# A minibinder for mitochondrial ATP synthase subunit delta

The surface this binder covers runs from a set of strands and loops, rich in hydrophobic side chains, to neighbouring helices that mix hydrophobic and acidic ones. It belongs to the delta subunit of mitochondrial ATP synthase from *Neurospora crassa*.

Target sequence: AEAVADKIKLSLSLPHQAIYKSQDVVQVNIPAVSGEMGVLANHVPSIEQLKPGLVEVIEESGSNKQYFLSGGFAVVQPGSKLSINAVEGYALEDFSAEAVRAQIAEAQKIVSGGGSQQDIAEAQVELEVLESLQAVLK

Starting binder, with 78 residues and three helices: GLSPEEVAEAKKKIDKLEEKIVAKLTKKGASAEKLRVAFKFVWDFMVANGINPKEILDDIGDQFERDWTLLQALKNPQ

Computed backbone of the complex, before any changes:
Amino acid sequence: AEAVADKIKLSLSLPHQAIYKSQDVVQVNIPAVSGEMGVLANHVPSIEQLKPGLVEVIEESGSNKQYFLSGGFAVVQPGSKLSINAVEGYALEDFSAEAVRAQIAEAQKIVSGGGSQQDIAEAQVELEVLESLQAVLK
Amino acid sequence: GLSPEEVAEAKKKIDKLEEKIVAKLTKKGASAEKLRVAFKFVWDFMVANGINPKEILDDIGDQFERDWTLLQALKNPQ
Repeated sequence: AEAVADKIKLSLSLPHQAIYKSQDVVQVNIPAVSGEMGVLANHVPSIEQLKPGLVEVIEESGSNKQYFLSGGFAVVQPGSKLSINAVEGYALEDFSAEAVRAQIAEAQKIVSGGGSQQDIAEAQVELEVLESLQAVLK
Repeated sequence: GLSPEEVAEAKKKIDKLEEKIVAKLTKKGASAEKLRVAFKFVWDFMVANGINPKEILDDIGDQFERDWTLLQALKNPQ
């Protein structure tokens, strides 16, 4: 028996790249501002703003693909459709843990009074993203 | 969705944000063309899904600045 209703059609898009183009997947885990969400087939319609964090895609093969987004939006539509839109994002393995640690140290210096109020505010925003990324890199 | 008046007002505000962000990030080496494509990408998505960008302009701006300048520095070289 065919189980078409057991899959969600994922579109995961950046401005210059569609990572998934209306592709059937088993589950997508998203870092919604409202809380971590697992989206499966027949999920209720929803619009979610994403905080910096990991998007996990569990493919039909069983493969688990991981992408880090620093923000974006996810729209769950009727008919088991999920659309995720982000300005940028990368496969998790594209990141350097060493570079992340170095940038955390730099941002922390600025937050501790190493610049103008604008510099400090920018460093605080960067630190939020950096800490989120560090947590998922191990 | 959005009413025609909401779309028109939101468009004016997103265009102003785009101008500001493009000016700021091109000084840091960003491609203005790529930034404008990304702004249209965000706009089209929001309108298609009934999300009023006017309500979240600061968040949109922060996404562009964080994603463009920060994430690229964090990748493995090559």

All structures and binding outcomes here are computed, not measured. Each mutant is made from the best design so far and compared with it, and every mutation is in the binder.

## Helix 2 and the target's strands

Ala38 to Phe with Ile56 to Leu: keep or toss? Toss; predicted binding worsens. Binder Ala38 rests on target Pro15, whereas the phenylalanine meets target Ala86 and Val87, and Leu56 only grazes the target Phe73 that isoleucine sat against. The binder shifts, and its Phe41 loses target Ser13 and Leu14. The larger ring may displace helix 2, but neither mutation is tested alone.

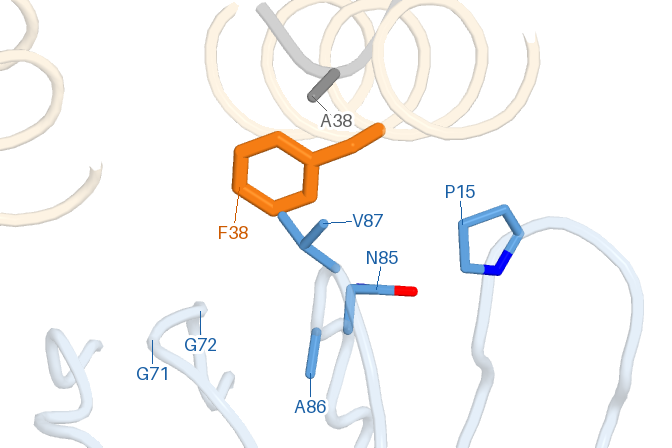
Ala38 to Phe, with the old side chain gray, the new one orange, and target residues including Pro15, Ala86 and Val87 blue. Throughout, dashed lines are the polar contacts of just the one model drawn; a bond that most other predictions lack is treated as absent in the text.

Is the mutant with Phe41 to Leu and Phe64 to Met better, worse or the same? Worse, by prediction. Binder Phe41 lies across target Ser13, Leu14, Pro15 and Asn85, and binder Phe64 touches target Val87. Removing both rings may cost packing, but the mutant cannot be placed reliably, so its contacts are unknown.

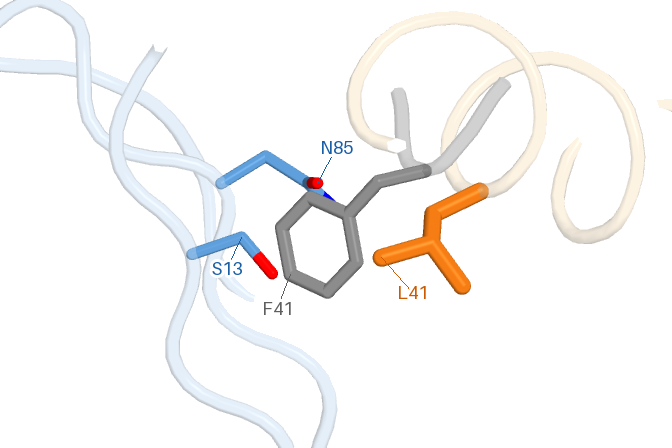
Phe41 to Leu near target Ser13 and Asn85, with the old binder laid onto the new pose.

Does Phe41 to His with Arg66 to Phe hurt binding? No, predicted binding is essentially unchanged. Histidine keeps the old ring's neighbours and adds hydrogen bonds to target Asn85 and the backbone of target Ser13. At binder position 66, phenylalanine gives up a hydrogen bond to the target Ser70 backbone, keeps target Val129 and exchanges target Val125 for Glu126. Gains and losses may cancel, and the pair is not carried forward.

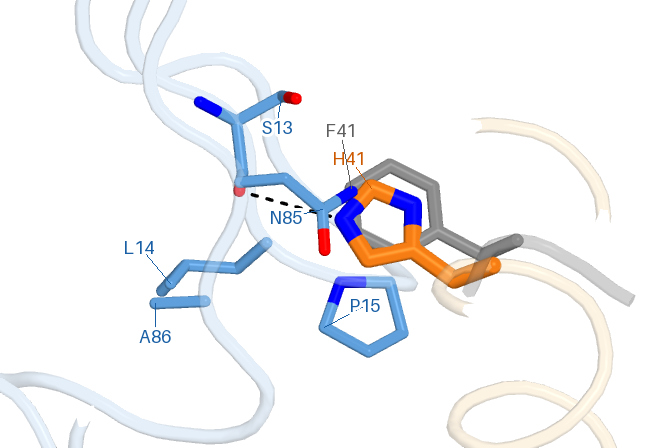
Phe41 to His among target Ser13, Leu14, Pro15 and Asn85.

Does Phe41 to Ser loosen the binder's hold? No, the modelled hold is about the same. Serine covers less surface but still touches target Pro15 and forms a hydrogen bond to target Asn85, which may compensate for the missing ring. The starting design stays in place.

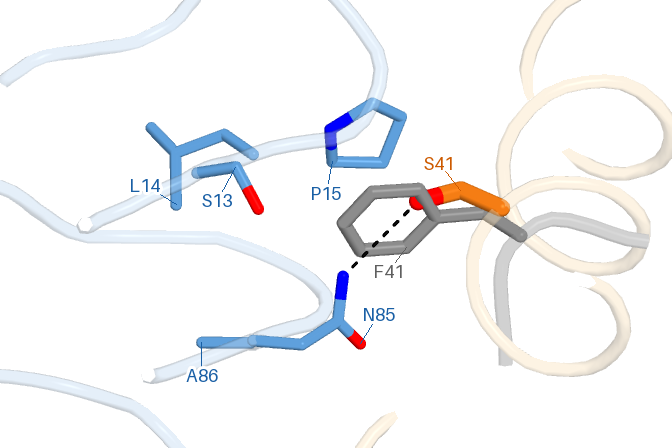
Phe41 to Ser among target Ser13, Leu14, Pro15 and Asn85.

Is Lys34 to Glu one to keep? No; predicted binding is far worse. Binder Lys34 has no steady partner on the target, and the glutamate mutant has no dependable placement. Reversing a charge could be unfavorable against an acidic target, but the contacts do not explain the result.

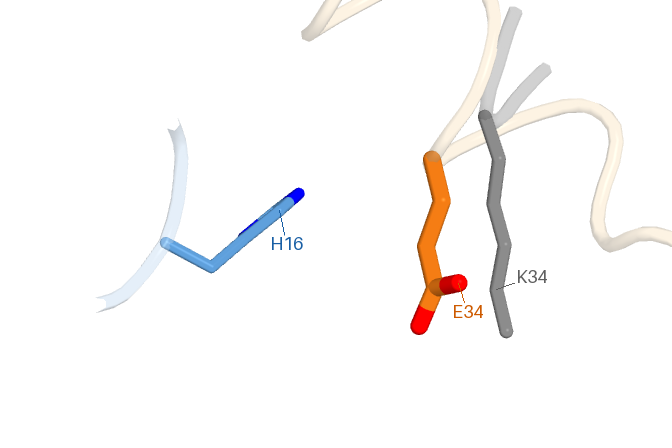
Lys34 to Glu, shown with target His16.

## Helix 3 and its surroundings

How does Gln63 to Met with Leu74 to Ala compare? It is predicted to bind far better. Binder Gln63 touches target Gly71 and Val87; methionine lies along target Gly71, Gly72 and Phe73, with a backbone hydrogen bond to target Ser70. A flexible hydrophobic chain plausibly suits this glycine-lined patch. Binder Leu74 sits among target Phe95, Ala99, Val100, Gln103 and Leu130, while alanine only brushes target Asp94 and Phe95, perhaps letting helix 3 settle differently. The credit cannot be divided, and both mutations are carried forward.

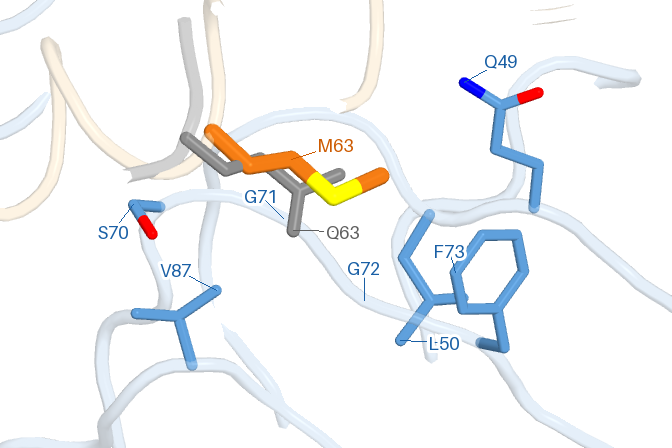
Gln63 to Met beside target Ser70, Gly71, Gly72, Phe73 and Val87.

Does Asp67 to Val with Gln72 to Asn hurt binding? Yes, predicted binding suffers. In the best design so far, binder Asp67 touches target Val87, Glu88 and Tyr90 and hydrogen-bonds to the tyrosine. Valine keeps only the first two, while binder position 72 retains its backbone hydrogen bond to target Gln103. Binder Met63 also loses its bond to target Ser70. These lost polar contacts may matter, though neither mutation is isolated.

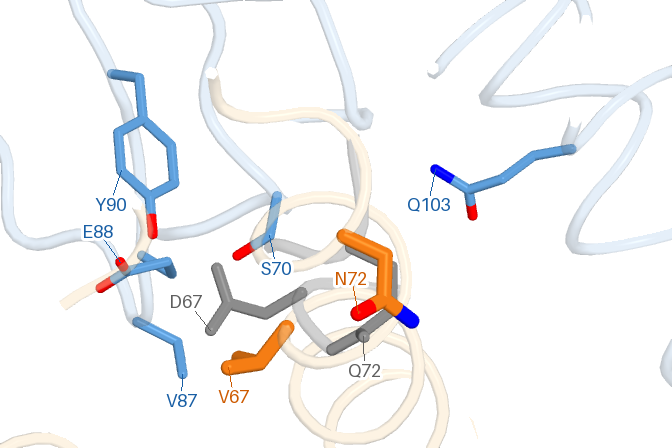
Asp67 to Val and Gln72 to Asn, with target Val87, Glu88, Tyr90 and Gln103.

Does Asp67 to Gly reduce the hold on the target? Yes, the computed hold is greatly reduced. Glycine gives up the aspartate's contacts, including the hydrogen bond to target Tyr90, and scarcely reaches target Ser70. Hydrogen bonds from binder Asp59 to target Gln49 and from binder Met63 to target Ser70 also disappear. With its present neighbours, the aspartate seems to help position helix 3.

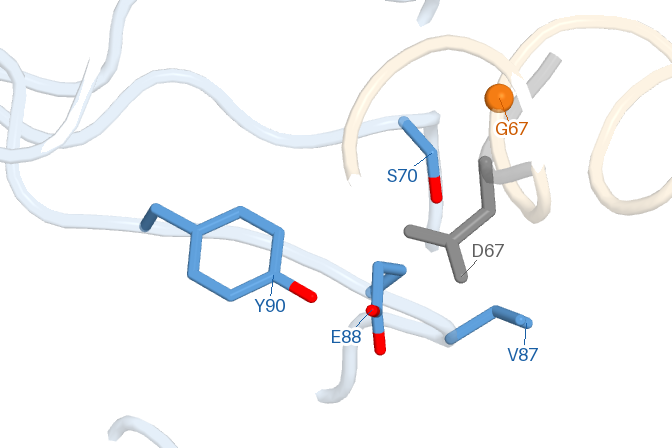
Asp67 to Gly, with target Ser70, Val87, Glu88 and Tyr90.

Lys28 to Tyr with Gln72 to Asn: keep or toss? Toss; modelled binding is far worse, and the binder sits in a different pose. Binder Lys28 only skims target Glu126, but the tyrosine lies against target Pro15 and His16, its backbone bonded to that of target Gln17. Binder position 72 leaves target Gln103 for Glu88 and Tyr90. The pair appears to disturb the whole arrangement.

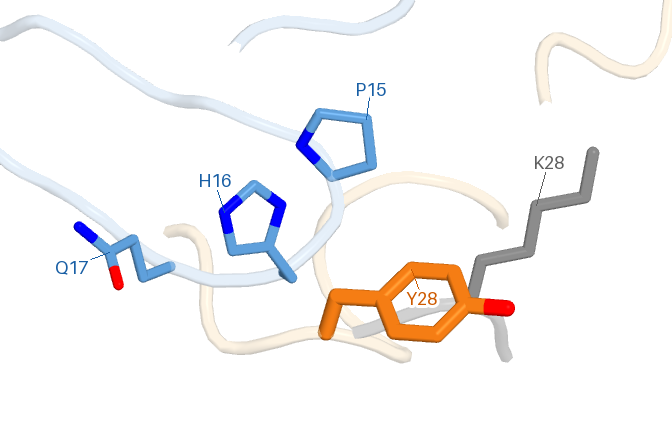
Lys28 to Tyr near target Pro15, His16 and Gln17, with the old binder laid onto the new pose.

Is Ile56 to Thr better, worse or the same? About the same in predicted binding, so isoleucine stays. Both side chains rest on target Phe73 from a binder loop. Threonine branches next to the backbone as isoleucine does, which may preserve the fit despite its polar hydroxyl.

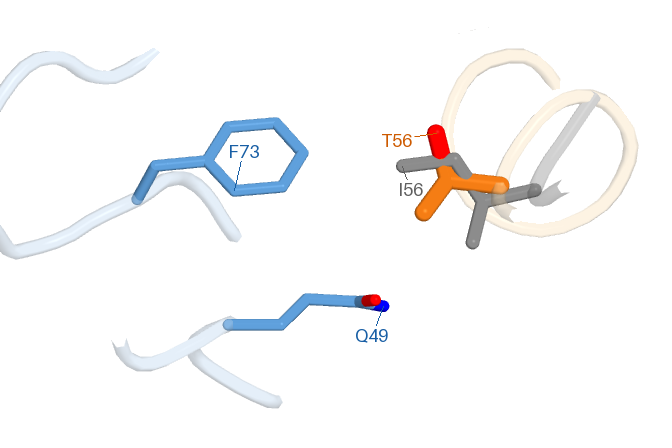
Ile56 to Thr beside target Gln49 and Phe73.

Does Leu71 to Arg hurt binding? No, it is predicted to help. Leucine leans on target Tyr90, whereas arginine forms a salt bridge with target Glu88. Binder Met63 meanwhile trades target Gly72 and Phe73 for Val87. A long, positive side chain probably suits this acidic spot, and binder Arg71 joins the best design so far.

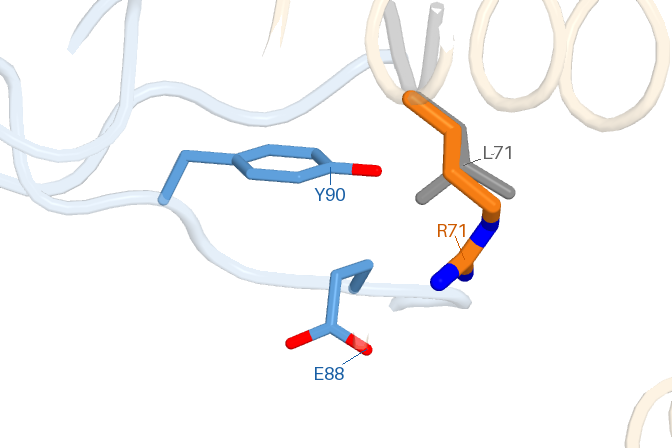
Leu71 to Arg beside target Glu88 and Tyr90.

## The edge along the target's helices

Does Ile56 to Gln with Ala73 to Ser weaken the hold? Yes, the expected hold is weaker. Glutamine leaves target Phe73 and hardly reaches target Gln49. Serine keeps alanine's backbone bond to target Ser96 but exchanges packing against target Phe95 for hydrogen bonds to target Gln103. The salt bridge from binder Arg71 to target Glu88 is also lost. The new bonds apparently fail to repay these losses.

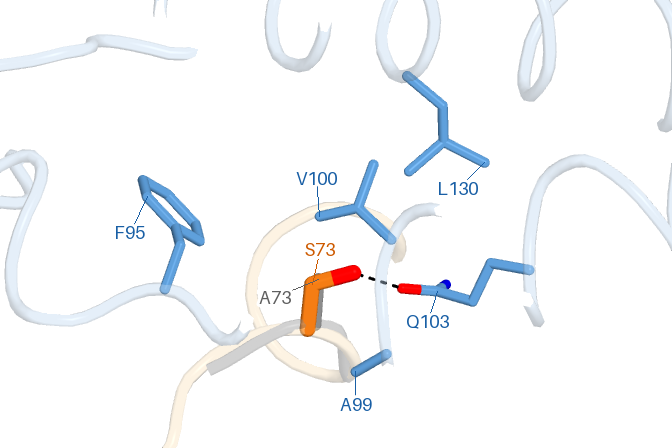
Ala73 to Ser among target Phe95, Ala99, Val100, Gln103 and Leu130.

Should Ala73 to Tyr be kept or tossed? Either would do; predicted binding hardly changes, and alanine stays. Tyrosine lies against target Gln103 and hydrogen-bonds to it, replacing alanine's contacts with target Phe95 and Ser96. Binder Lys75 loses its packing on those two as well, while binder Lys28 gains a salt bridge to target Glu122. It looks like an even trade.

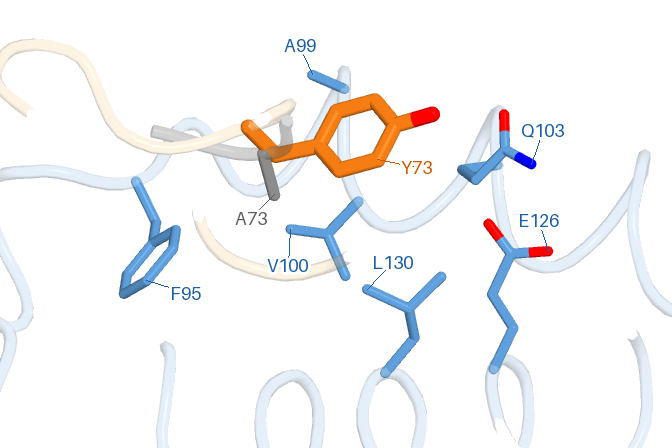
Ala73 to Tyr among target Phe95, Gln103, Glu126 and Leu130.

Where does Lys24 to Arg stand against the best design so far? About level, by prediction, and it is not adopted. The lysine's salt bridge to target Glu122 fades to a marginal contact with arginine, and binder Arg71 loses its bridge to target Glu88. Binder Lys28 now pairs with target Glu122, suggesting that one helix 1 charge can cover for another.

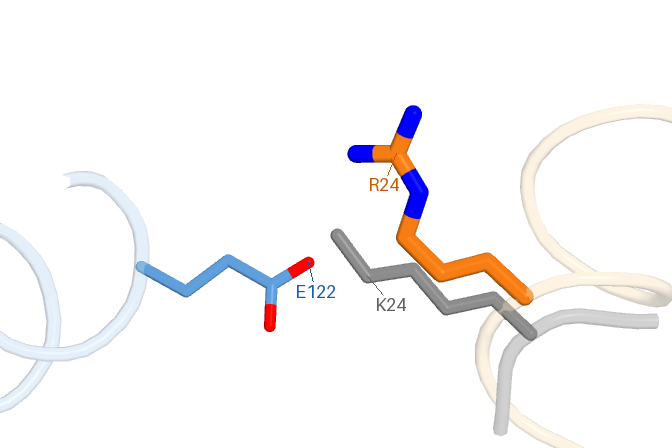
Lys24 to Arg beside target Glu122.

## Helices 2 and 3 across the strands and loops

Does Val42 to Met harm binding? No, computed binding is essentially unchanged. Valine sits just within reach of target Phe73, Asn85 and Val87, while the longer methionine settles against target Phe73, Asn85 and Ala86. The contacts do not explain why the added packing brings no gain. Valine stays.

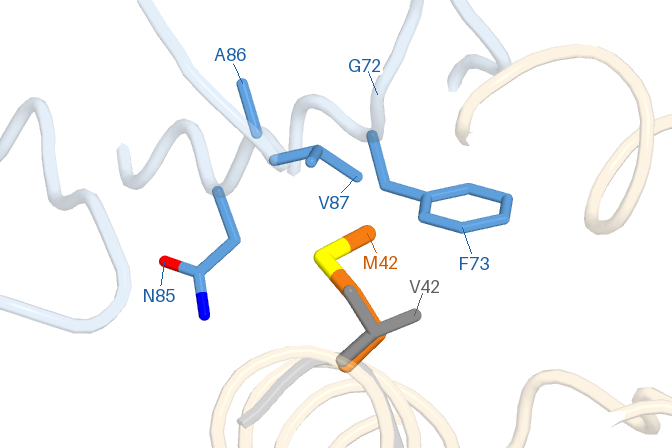
Val42 to Met near target Phe73, Asn85, Ala86 and Val87.

Does Phe41 to Ser with Thr69 to Arg reduce the hold? Yes, the predicted hold is far weaker, and no trustworthy pose emerges. Beforehand, binder Phe41 covers the patch around target Pro15, and binder Thr69 fits against target Glu126, Val129 and Leu130. Serine alone is tolerated in the starting design, so a crowded arginine is a possible cause, but the combination or the changed background could also be responsible.

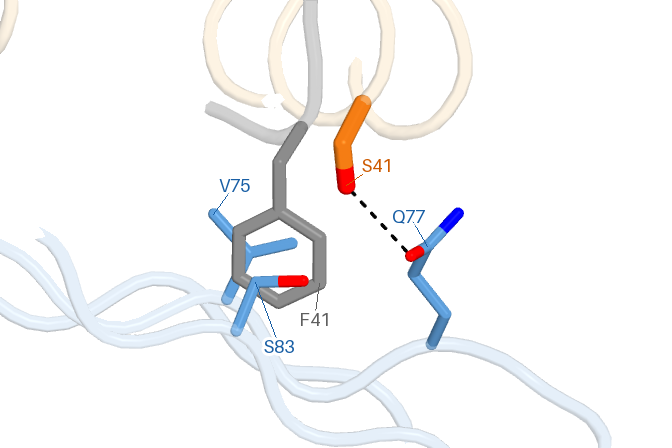
Phe41 to Ser near target Val75, Gln77 and Ser83, with the old binder laid onto the new pose.

Asp67 to Gly, on the present best design: keep or toss? Keep; predicted binding improves. Aspartate touches target Val87 and hydrogen-bonds to target Tyr90, while glycine only grazes target Ser70 and Glu88. Binder Met63 gains target Gln49 and Gly72, and binder Lys28 bridges to target Glu122, although binder Arg66 and Thr69 lose contacts. The design in which this mutation fares far worse differs only in having leucine at position 71. With binder Arg71 holding target Glu88, the aspartate may be unnecessary, and removing it may ease repulsion from that glutamate.

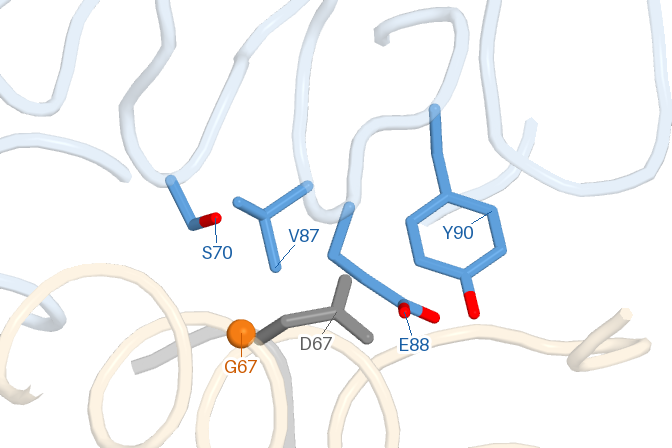
Asp67 to Gly, with target Ser70, Val87, Glu88 and Tyr90.

Is Phe41 to Asn better, worse or the same? It is predicted to bind worse, so phenylalanine stays. Asparagine keeps target Pro15 but loses target Ser13, Leu14 and Asn85. Unlike histidine and serine in the starting background, it makes no hydrogen bond to target Asn85, which may leave the lost packing uncompensated.

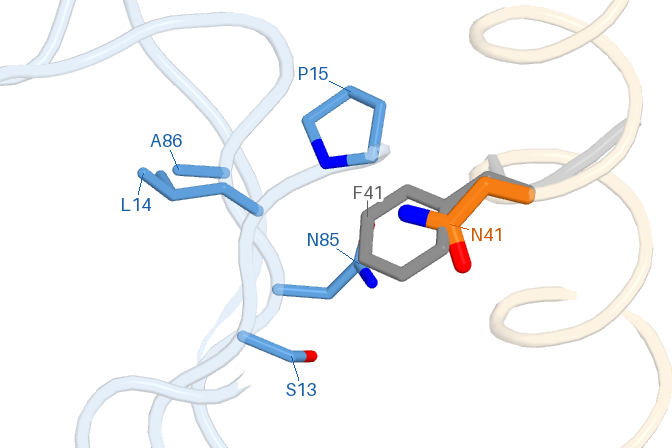
Phe41 to Asn among target Ser13, Leu14, Pro15 and Asn85.

## The whole interface

The best design overall carries Gln63 to Met, Asp67 to Gly, Leu71 to Arg and Leu74 to Ala. It is predicted to bind far better than the start, with a confidently modelled interface.

Final sequence: GLSPEEVAEAKKKIDKLEEKIVAKLTKKGASAEKLRVAFKFVWDFMVANGINPKEILDDIGDMFERGWTLRQAAKNPQ

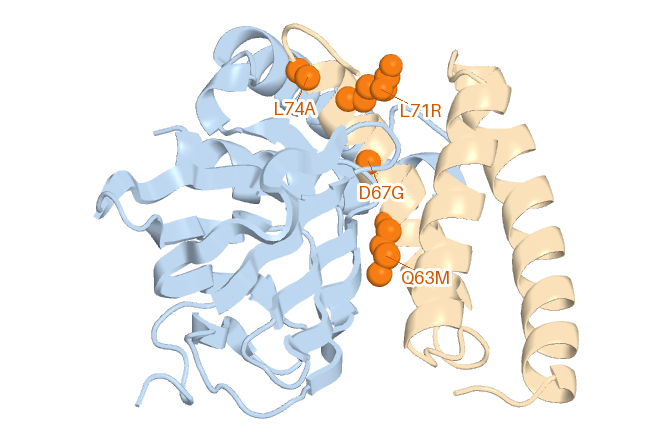
The final complex, with the target pale blue, the binder pale orange and the side chains that differ from the start as orange spheres.

The predictions favor hydrophobic cover for the target's strands. Binder Phe45, Met46, Ile51 and Ile56 gather around target Phe73, and binder Phe64 meets target Val87. Threonine also serves at binder position 56. Binder position 41 suits phenylalanine against target Pro15 or, at least in the starting background, a side chain that hydrogen-bonds to target Asn85.

Along helix 3 and the loop after it, they favor methionine at 63 over target Gly71 and Gly72, together with a small alanine at 74. Positive side chains meet the acidic spots: binder Arg71 pairs with target Glu88, and binder Lys24 and Lys28 with target Glu122. Glycine at binder position 67 is favored alongside Arg71, whereas aspartate is preferred alongside Leu71.

The predictions disfavor glutamate at binder position 34 and asparagine at 41. Bulky replacements at 28, 38 and 69, and side chains at 56 that withdraw from target Phe73, also call for caution, though that evidence comes only from paired mutations.